Scientist: Which surface of the target does this nanobody cover? The target is a competence protein from Bacillaceae.

Target sequence: MKKECILNKYIANERTMTIMPMEAIEYGTVVKEVDRTVYVKETPFDIIKENLLIGGSDFDGRRRSITYKLGMQKRLPMPINPPRNIYAFPTHAPRQFHCQWIFTEHIDHIHPVKHNKKFKSAIIFKNGEKIFTEVSPYILETQIIKSWRVRKSMEDRKDIRQ

Starting nanobody: DVQLVESGGGLVQPGGSLRLSCAASGFTFSDYSMGWFRQAPGKEREFIGAIWRTFGETYYAVSEKGRFTISRDNSKNTLYLQMNSLRPEDTAVYYCAATDKISVRLSGLKIYDYWGQGTLVTVSS

Computed backbone of the complex, before any changes:
Amino acid sequence: MKKECILNKYIANERTMTIMPMEAIEYGTVVKEVDRTVYVKETPFDIIKENLLIGGSDFDGRRRSITYKLGMQKRLPMPINPPRNIYAFPTHAPRQFHCQWIFTEHIDHIHPVKHNKKFKSAIIFKNGEKIFTEVSPYILETQIIKSWRVRKSMEDRKDIRQ
Amino acid sequence: DVQLVESGGGLVQPGGSLRLSCAASGFTFSDYSMGWFRQAPGKEREFIGAIWRTFGETYYAVSEKGRFTISRDNSKNTLYLQMNSLRPEDTAVYYCAATDKISVRLSGLKIYDYWGQGTLVTVSS
């Protein structure tokens, strides 16, 4: 079976498209990479927090900085690894079990999902794969705009390097 | 029938200003994000900037930063491009475009389903 990749910990990288909760006895997360699926024994939020720590930051510090600089308060996009252009936004509050993390560089577009009681949107990635989500296209567009503003704020800091 | 009709083009001297309009019909204007593009003779169509349907947030090509302003009036179904400090290099046919797709980058040509026929802007003394 080609999807036998089960990890205790996960480091997000340029191939990471989404980190999603999974209800399974042995693992809490399914990660979709461009060409493989990875199962992780930690929750999605624990993975995000650890990746920020590895990158020299922490979740609360990033959240406070983004709120201070940009005035955002809810479902804040996270600069996971800005030098490698790795940014993700949450679909829900990060502590909610159903929160999915979507990596913006891999998004191609989003479709509304009609006539479905559970799913309101489909997210189409650049590689042609899609996922479904319970959040509306409006919420997803808001998260995309917020993610663009976060990335722009990190790029503007490059001008201070002298 | 969906229609986008640009207007306001013409001849203007270097350093001058011009305001382009794009009148939209045949769809619910407030449901669409809008973009401005231009095409100079012999060149590919070039992104100028866009405005998301949500919050009216704007996004400009780096090369046009500070000279051009995009706005929309949903009550008039009209998109605007204010161009200041015009240069001969701004001579082109200017197009508006509309999309209901949600994309990380509004600069992509492929996401726009509807296009206007264009209005010519000539910057020359």
């Amino acid at each position: 079976m080609k999807k036998e990749c089960i990890l205790n910990k996960y480091i997000a990288n340029e191939r990471t498209m989404t980190i999603m909760p999974m209800e399974a006895i042995e693992y809490g997360t399914v990660v979709k990479e461009v060409d493989r699926t990875v199962y992780v024994k930690e929750t999605p939020f624990d993975i995000i927090k650890e990746n920020l720590l590895i990158g020299g930051s922490d979740f609360d510090g990033r959240r406070r900085s983004i709120t201070y600089k940009l005035g955002m308060q809810k479902r804040l996009p996270m600069p996971i690894n800005p030098p490698r252009n790795i940014y993700a936004f949450p679909t829900h509050a990060p502590r909610q079990f159903h929160c999915q993390w979507i990596f913006t560089e891999h998004i191609d577009h989003i479709h509304p999902v009609k006539h479905n009681k559970k799913f309101k949107s489909a997210i189409i990635f650049k590689n042609g794969e899609k996922i479904f989500t319970e959040v509306s296209p409006y919420i997803l567009e808001t998260q995309i705009i917020k993610s663009w503003r976060v990335r722009k704020s990190m790029e503007d800091r490059k001008d201070i390097r002298q | 029938d969906v229609q986008l009709v640009e207007s306001g083009g013409g001849l203007v001297q270097p350093g001058g200003s011009l305001r382009l309009s794009c009148a939209a019909s045949g769809f619910t204007f407030s449901d669409y994000s809008m973009g401005w593009f231009r095409q100079a003779p012999g060149k590919e169509r070039e992104f100028i900037g866009a405005i998301w349907r949500t919050f009216g947030e704007t996004y400009y090509a780096v090369s046009e930063k500070g000279r051009f302003t995009i706005s929309r009036d949903n009550s008039k179904n009209t998109l605007y491009l204010q161009m200041n400090s015009l240069r001969p290099e701004d001579t082109a046919v200017y197009y508006c475009a509309a999309t209901d797709k949600i994309s990380v980058r509004l600069s992509g040509l492929k996401i726009y389903d509807y296009w206007g026929q264009g209005t010519l802007v000539t910057v020359s003394s």

Colleague: It covers one face of a helix and a neighboring strand. The structures and binding outcomes here all come from computation, not measurement. Numbering is sequential along each chain, with no antibody scheme.

In the binder's CDR2, W52, R53 and T54 surround target E141, F55 rests on target T142, and E57 and Y59 reach target W148. In CDR3, I102 pairs its backbone with target I110, while V104 lies against target I107 and I144. This is our first template, the best design so far, against which each mutant is judged.

Scientist: Does the T54→W + E57→W mutant lose affinity for the target?

Colleague: Yes, predicted affinity drops. In the template, T54 hydrogen-bonds to target E141, and E57 lies against target I145 and W148. The mutant has no reliable placement. Two tryptophans may crowd the helix, but their effects can't be separated.

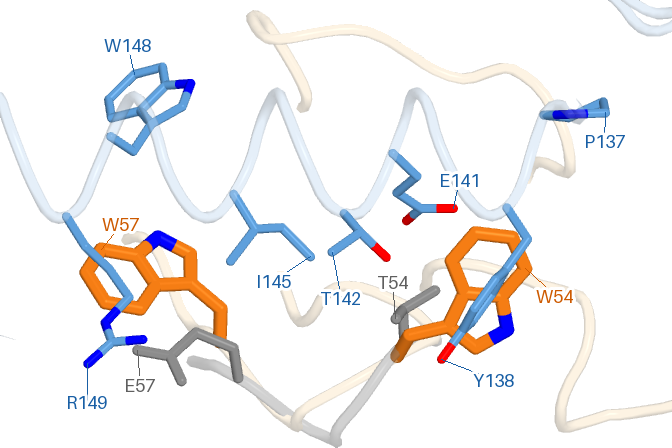
T54→W + E57→W near target E141, I145 and W148, with old side chains gray, new ones orange and target residues blue. Only one of the repeated predictions is pictured each time, with dashes for its possible hydrogen bonds; a bond that most other predictions lack is treated as absent in the text.

Scientist: Tell me whether T54→V alone affects binding.

Colleague: It seems to: modelled binding weakens, and no dependable pose emerges. Valine is about threonine's size but lacks its hydroxyl, so the hydrogen bond to target E141 may matter in this template.

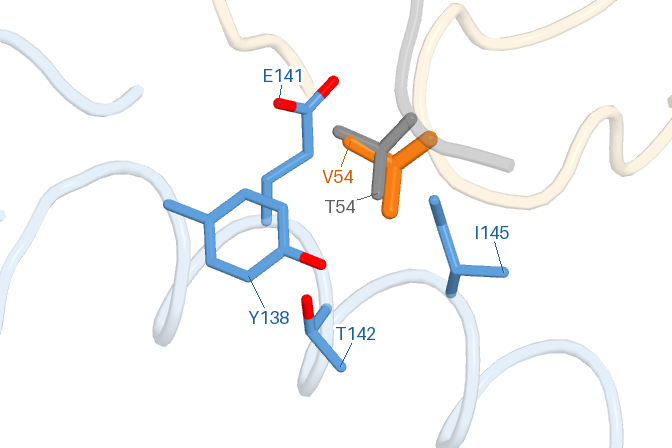
T54→V beside target Y138, E141 and I145.

Scientist: Does T54→E + F55→Y + Y59→E + S103→D do anything to binding at all?

Colleague: Yes, it weakens predicted binding and leaves the pose uncertain. The substitutions put acids where the binder has hydrogen bonds to target E141 and the backbone of target D108, so charge repulsion is plausible.

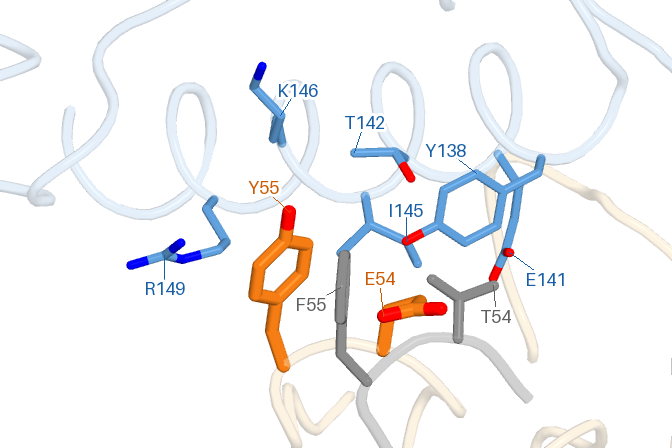
T54→E + F55→Y near target E141, T142 and R149.

Scientist: Is W52→R expected to increase affinity?

Colleague: Yes, a large increase is expected. Like tryptophan, arginine lies against target E141 and I145, but it adds a salt bridge to that glutamate, which probably drives the gain. Elsewhere, binder V62 and L106 pick up contacts with target R161 and Q162. This mutant becomes the template.

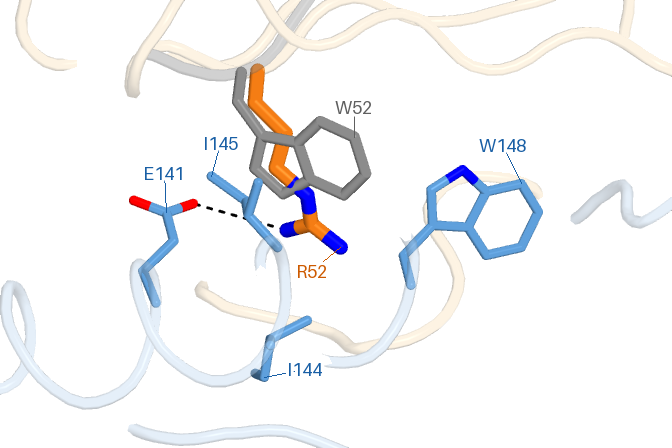
W52→R beside target E141 and I145.

Scientist: Does T54→V + G56→N compromise binding relative to that template?

Colleague: No, it's a predicted improvement, and both substitutions carry forward. Binder V54 gives up the hydrogen bond but stays against target E141 and I145 and adds target Y138. Binder N56, like the glycine, makes no lasting contact. Perhaps the hydroxyl is dispensable once binder R52 pairs with the glutamate, though the asparagine could also help by shaping the loop.

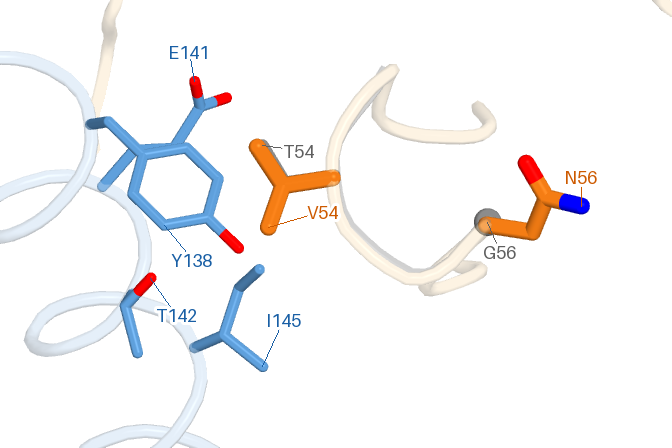
T54→V + G56→N near target Y138, E141 and I145.

Scientist: Does the S33→I mutant lose affinity?

Colleague: Yes, the computed loss is large. Binder S33, in CDR1, only grazes target E141, and with isoleucine there is no trustworthy pose. The larger side chain may not fit among this template's neighboring residues.

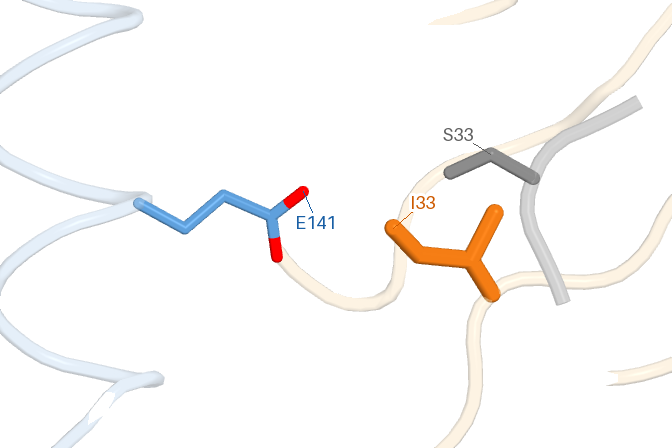
S33→I beside target E141.

Scientist: Tell me whether G108→R + I111→L affects how the nanobody binds.

Colleague: It seems to: predicted binding improves, making this the template. Neither CDR3 position has a steady contact beforehand. Now binder R108 forms a salt bridge with target D108 and a hydrogen bond to its backbone, while binder L111 brushes target H109. The charge pair is the likelier contributor, but neither substitution is tested alone.

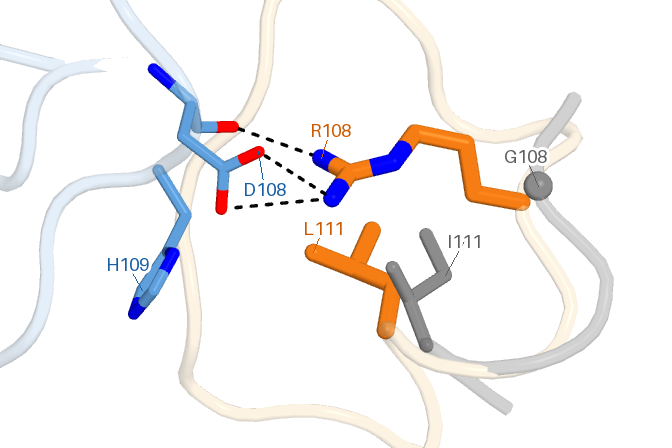
G108→R + I111→L near target D108 and H109.

Scientist: Does R52→M + R53→V do anything to binding?

Colleague: Yes, it greatly weakens modelled binding. Methionine still lies against target E141 and I145, but valine hardly reaches the glutamate, and both salt bridges disappear. That suggests nonpolar contact can't replace positive charge here.

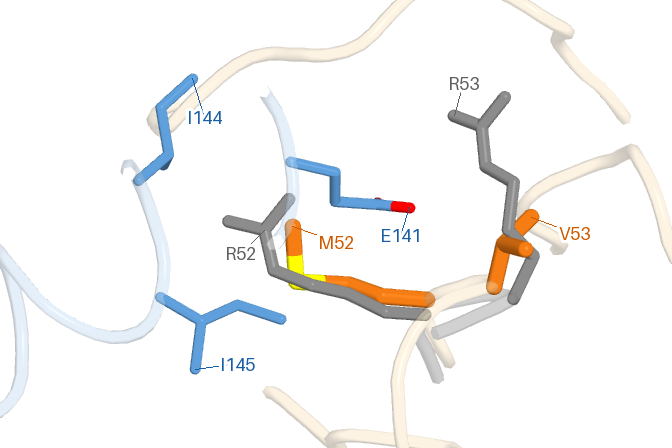
R52→M + R53→V near target E141 and I145.

Scientist: Is D31→E + S33→I + I102→V + S103→L expected to raise affinity?

Colleague: Yes, an increase is expected, and all four enter the template. Binder I33 now rests against target E141. Binder V102 keeps the backbone bond to target I110 but no longer reaches target I144. Binder L103 loses serine's bond to the backbone of target D108, and position 31 still has no steady contact. Elsewhere, binder D100 gains a salt bridge to target K114.

Since isoleucine at 33 hurts on its own in an earlier template, context seems to matter. Binder positions 33 and 102 both meet the same glutamate, so shrinking one might make room for the other.

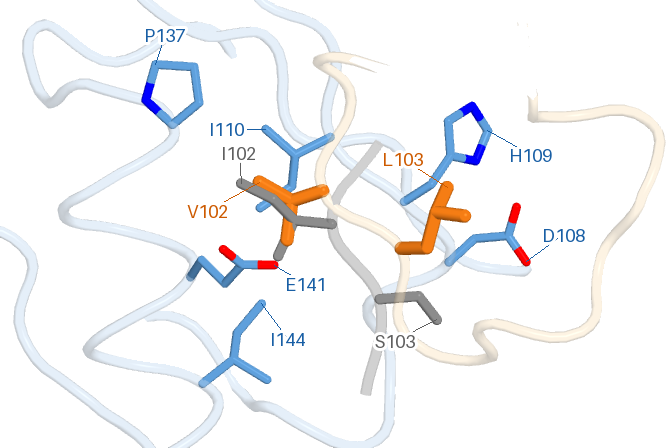
I102→V + S103→L near target D108, I110 and E141.

Scientist: Does R52→K + V54→L compromise binding relative to the template?

Colleague: Yes, severely, in the prediction. Lysine keeps the charge but loses the salt bridge to target E141 and only skims target I145, which leucine at 54 no longer contacts. Arginine's reach and flat head may matter as well as its charge, though the bulkier leucine could also disturb the fit.

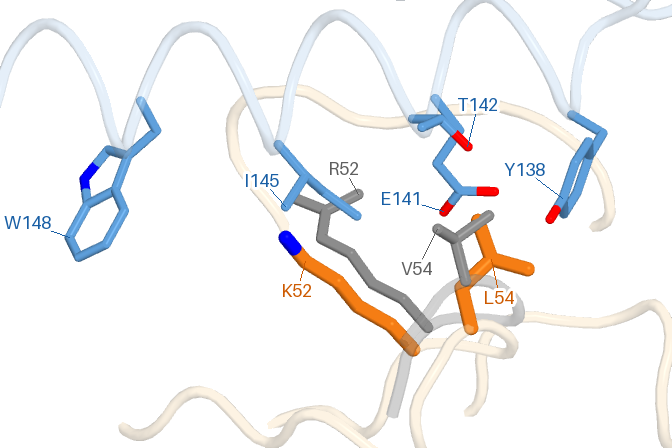
R52→K + V54→L near target Y138, E141 and I145.

Scientist: Does the R52→W + D100→N + K101→T + V104→F mutant lose affinity?

Colleague: Yes, predicted affinity falls sharply. Binder T101 gains a hydrogen bond to target H111, and binder F104 a backbone bond to target D108. However, positions 52 and 100 lose their salt bridges to target E141 and K114, and the new bonds apparently don't compensate.

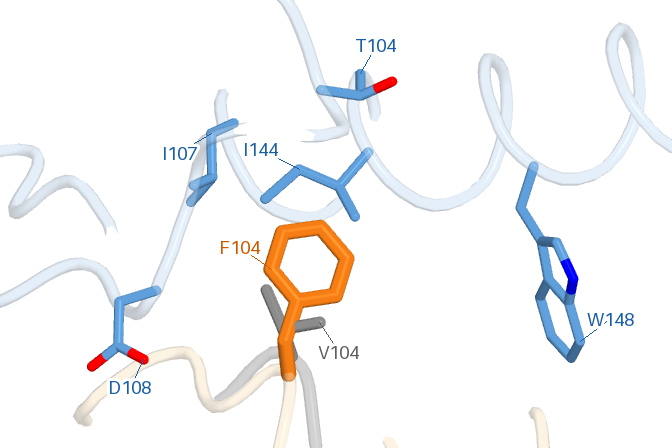
V104→F near target I107, D108 and I144.

Scientist: Tell me whether R53→G affects binding.

Colleague: It seems to: computed binding weakens. The arginine lies against target Y138 and forms a salt bridge with target E141, and glycine does neither. This single substitution suggests the second arginine contributes even with binder R52 present, although glycine may also loosen the loop.

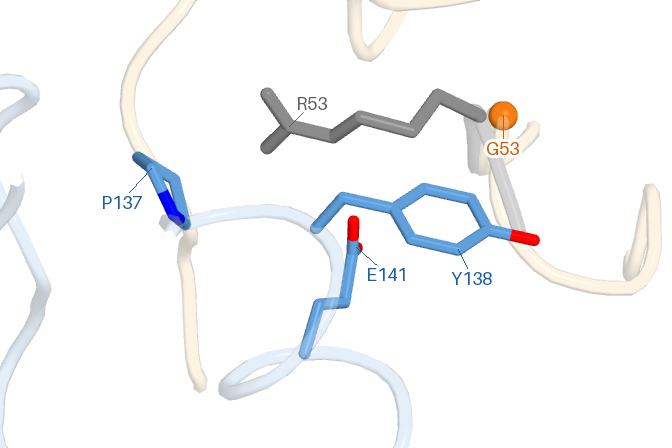
R53→G beside target Y138 and E141.

Scientist: Does R52→H + V54→F + D100→W + K101→I change binding at all?

Colleague: Yes, predicted binding is far weaker, with no convincing pose. The mutant replaces salt-bridge partners of target E141 and K114 and adds bulk facing both helix and strand. Any of those changes could be responsible.

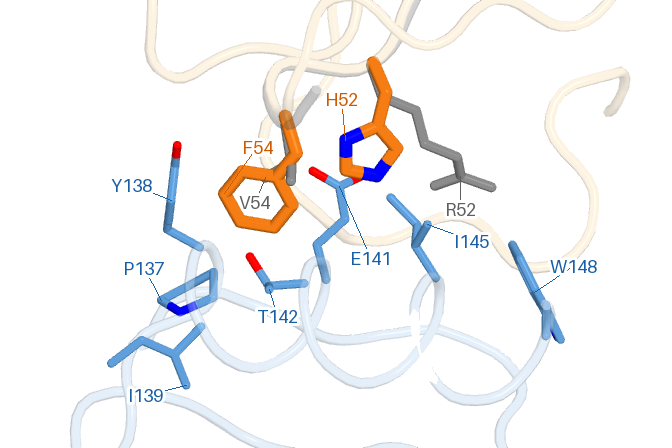
R52→H + V54→F, laid onto the template's pose, near target Y138, E141 and I145.

Scientist: Is I33→S + R52→W + D100→N + R108→G expected to increase affinity?

Colleague: No, a large decrease is expected, and the nanobody can't be placed reliably. The side chains that pair with target E141, K114 and D108 from positions 52, 100 and 108 all go, along with the isoleucine's packing. That fits a reliance on charge pairing without showing which pair matters most.

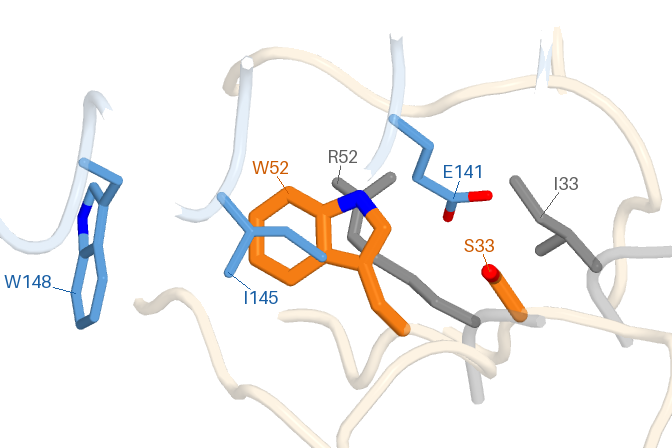
I33→S + R52→W near target E141, I145 and W148.

Scientist: Does V102→I compromise binding relative to the template?

Colleague: Yes, modelled binding suffers greatly. Isoleucine keeps the backbone bond and the packing against target I110, P137 and E141, and even adds target L140, so the contacts don't explain the loss. Crowding with binder I33 present is one possibility.

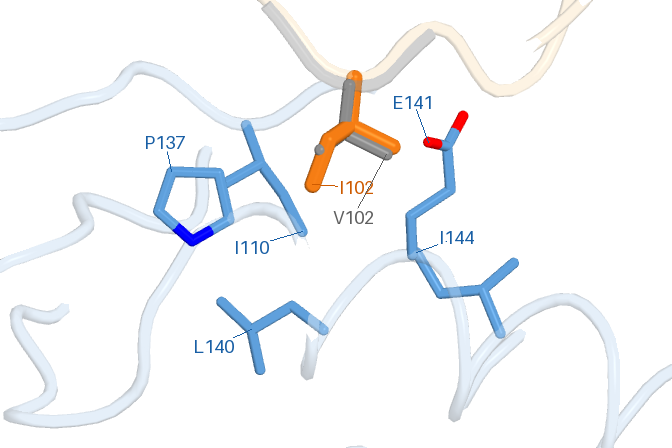
V102→I among target I110, P137, L140 and E141.

Scientist: Does the F55→H + D100→W mutant lose affinity?

Colleague: Yes, a great deal is lost in the prediction. Binder F55 spans target T142, I145 and R149, whereas histidine merely brushes target Y138. Tryptophan at 100 touches target H111 and P112 but forfeits the salt bridge to target K114. Either loss could account for the result.

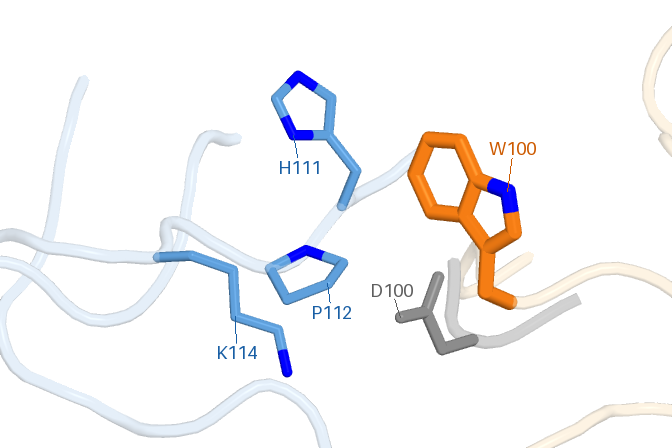
D100→W near target H111, P112 and K114.

Scientist: Tell me whether V54→L + V102→R affects binding.

Colleague: It seems to: predicted binding weakens drastically, and no pose is dependable. Both template valines sit against the target helix, with binder V102 also against the strand. Longer side chains probably overfill one or both spaces.

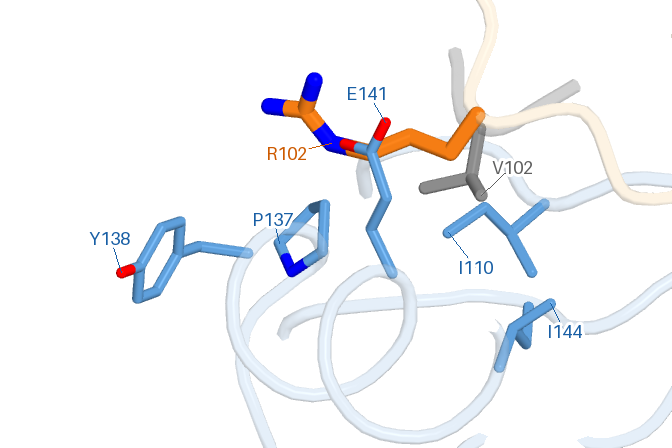
V102→R near target I110, P137 and E141.

Scientist: Which design comes out best overall?

Colleague: The one carrying D31→E + S33→I + W52→R + T54→V + G56→N + I102→V + S103→L + G108→R + I111→L. It is predicted to bind far better than the starting nanobody, with a confidently modelled interface.

Final sequence: DVQLVESGGGLVQPGGSLRLSCAASGFTFSEYIMGWFRQAPGKEREFIGAIRRVFNETYYAVSEKGRFTISRDNSKNTLYLQMNSLRPEDTAVYYCAATDKVLVRLSRLKLYDYWGQGTLVTVSS

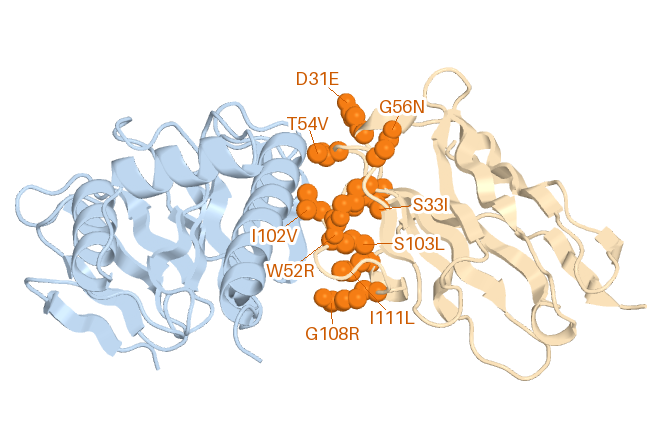
The whole final complex, with the target pale blue, the binder pale orange and side chains that differ from the start as orange spheres.

Scientist: So what does this target want from a binder?

Colleague: The predictions favor arginines at binder positions 52 and 53, both paired with target E141. Around them, they favor closely fitted nonpolar side chains: binder I33, V54 and F55 along the helix, and V102 with its backbone bonded to target I110. At the edges, the favored design matches charges, pairing binder E57, D100 and R108 with target R149, K114 and D108, respectively, though no mutant isolates those pairs.

They argue against replacing either central arginine, enlarging position 54 or 102, bringing acids near target E141, or trading salt bridges for bulk. Valine at 54 and isoleucine at 33 are favored only in combination with other substitutions, so each should be judged together with its neighbors.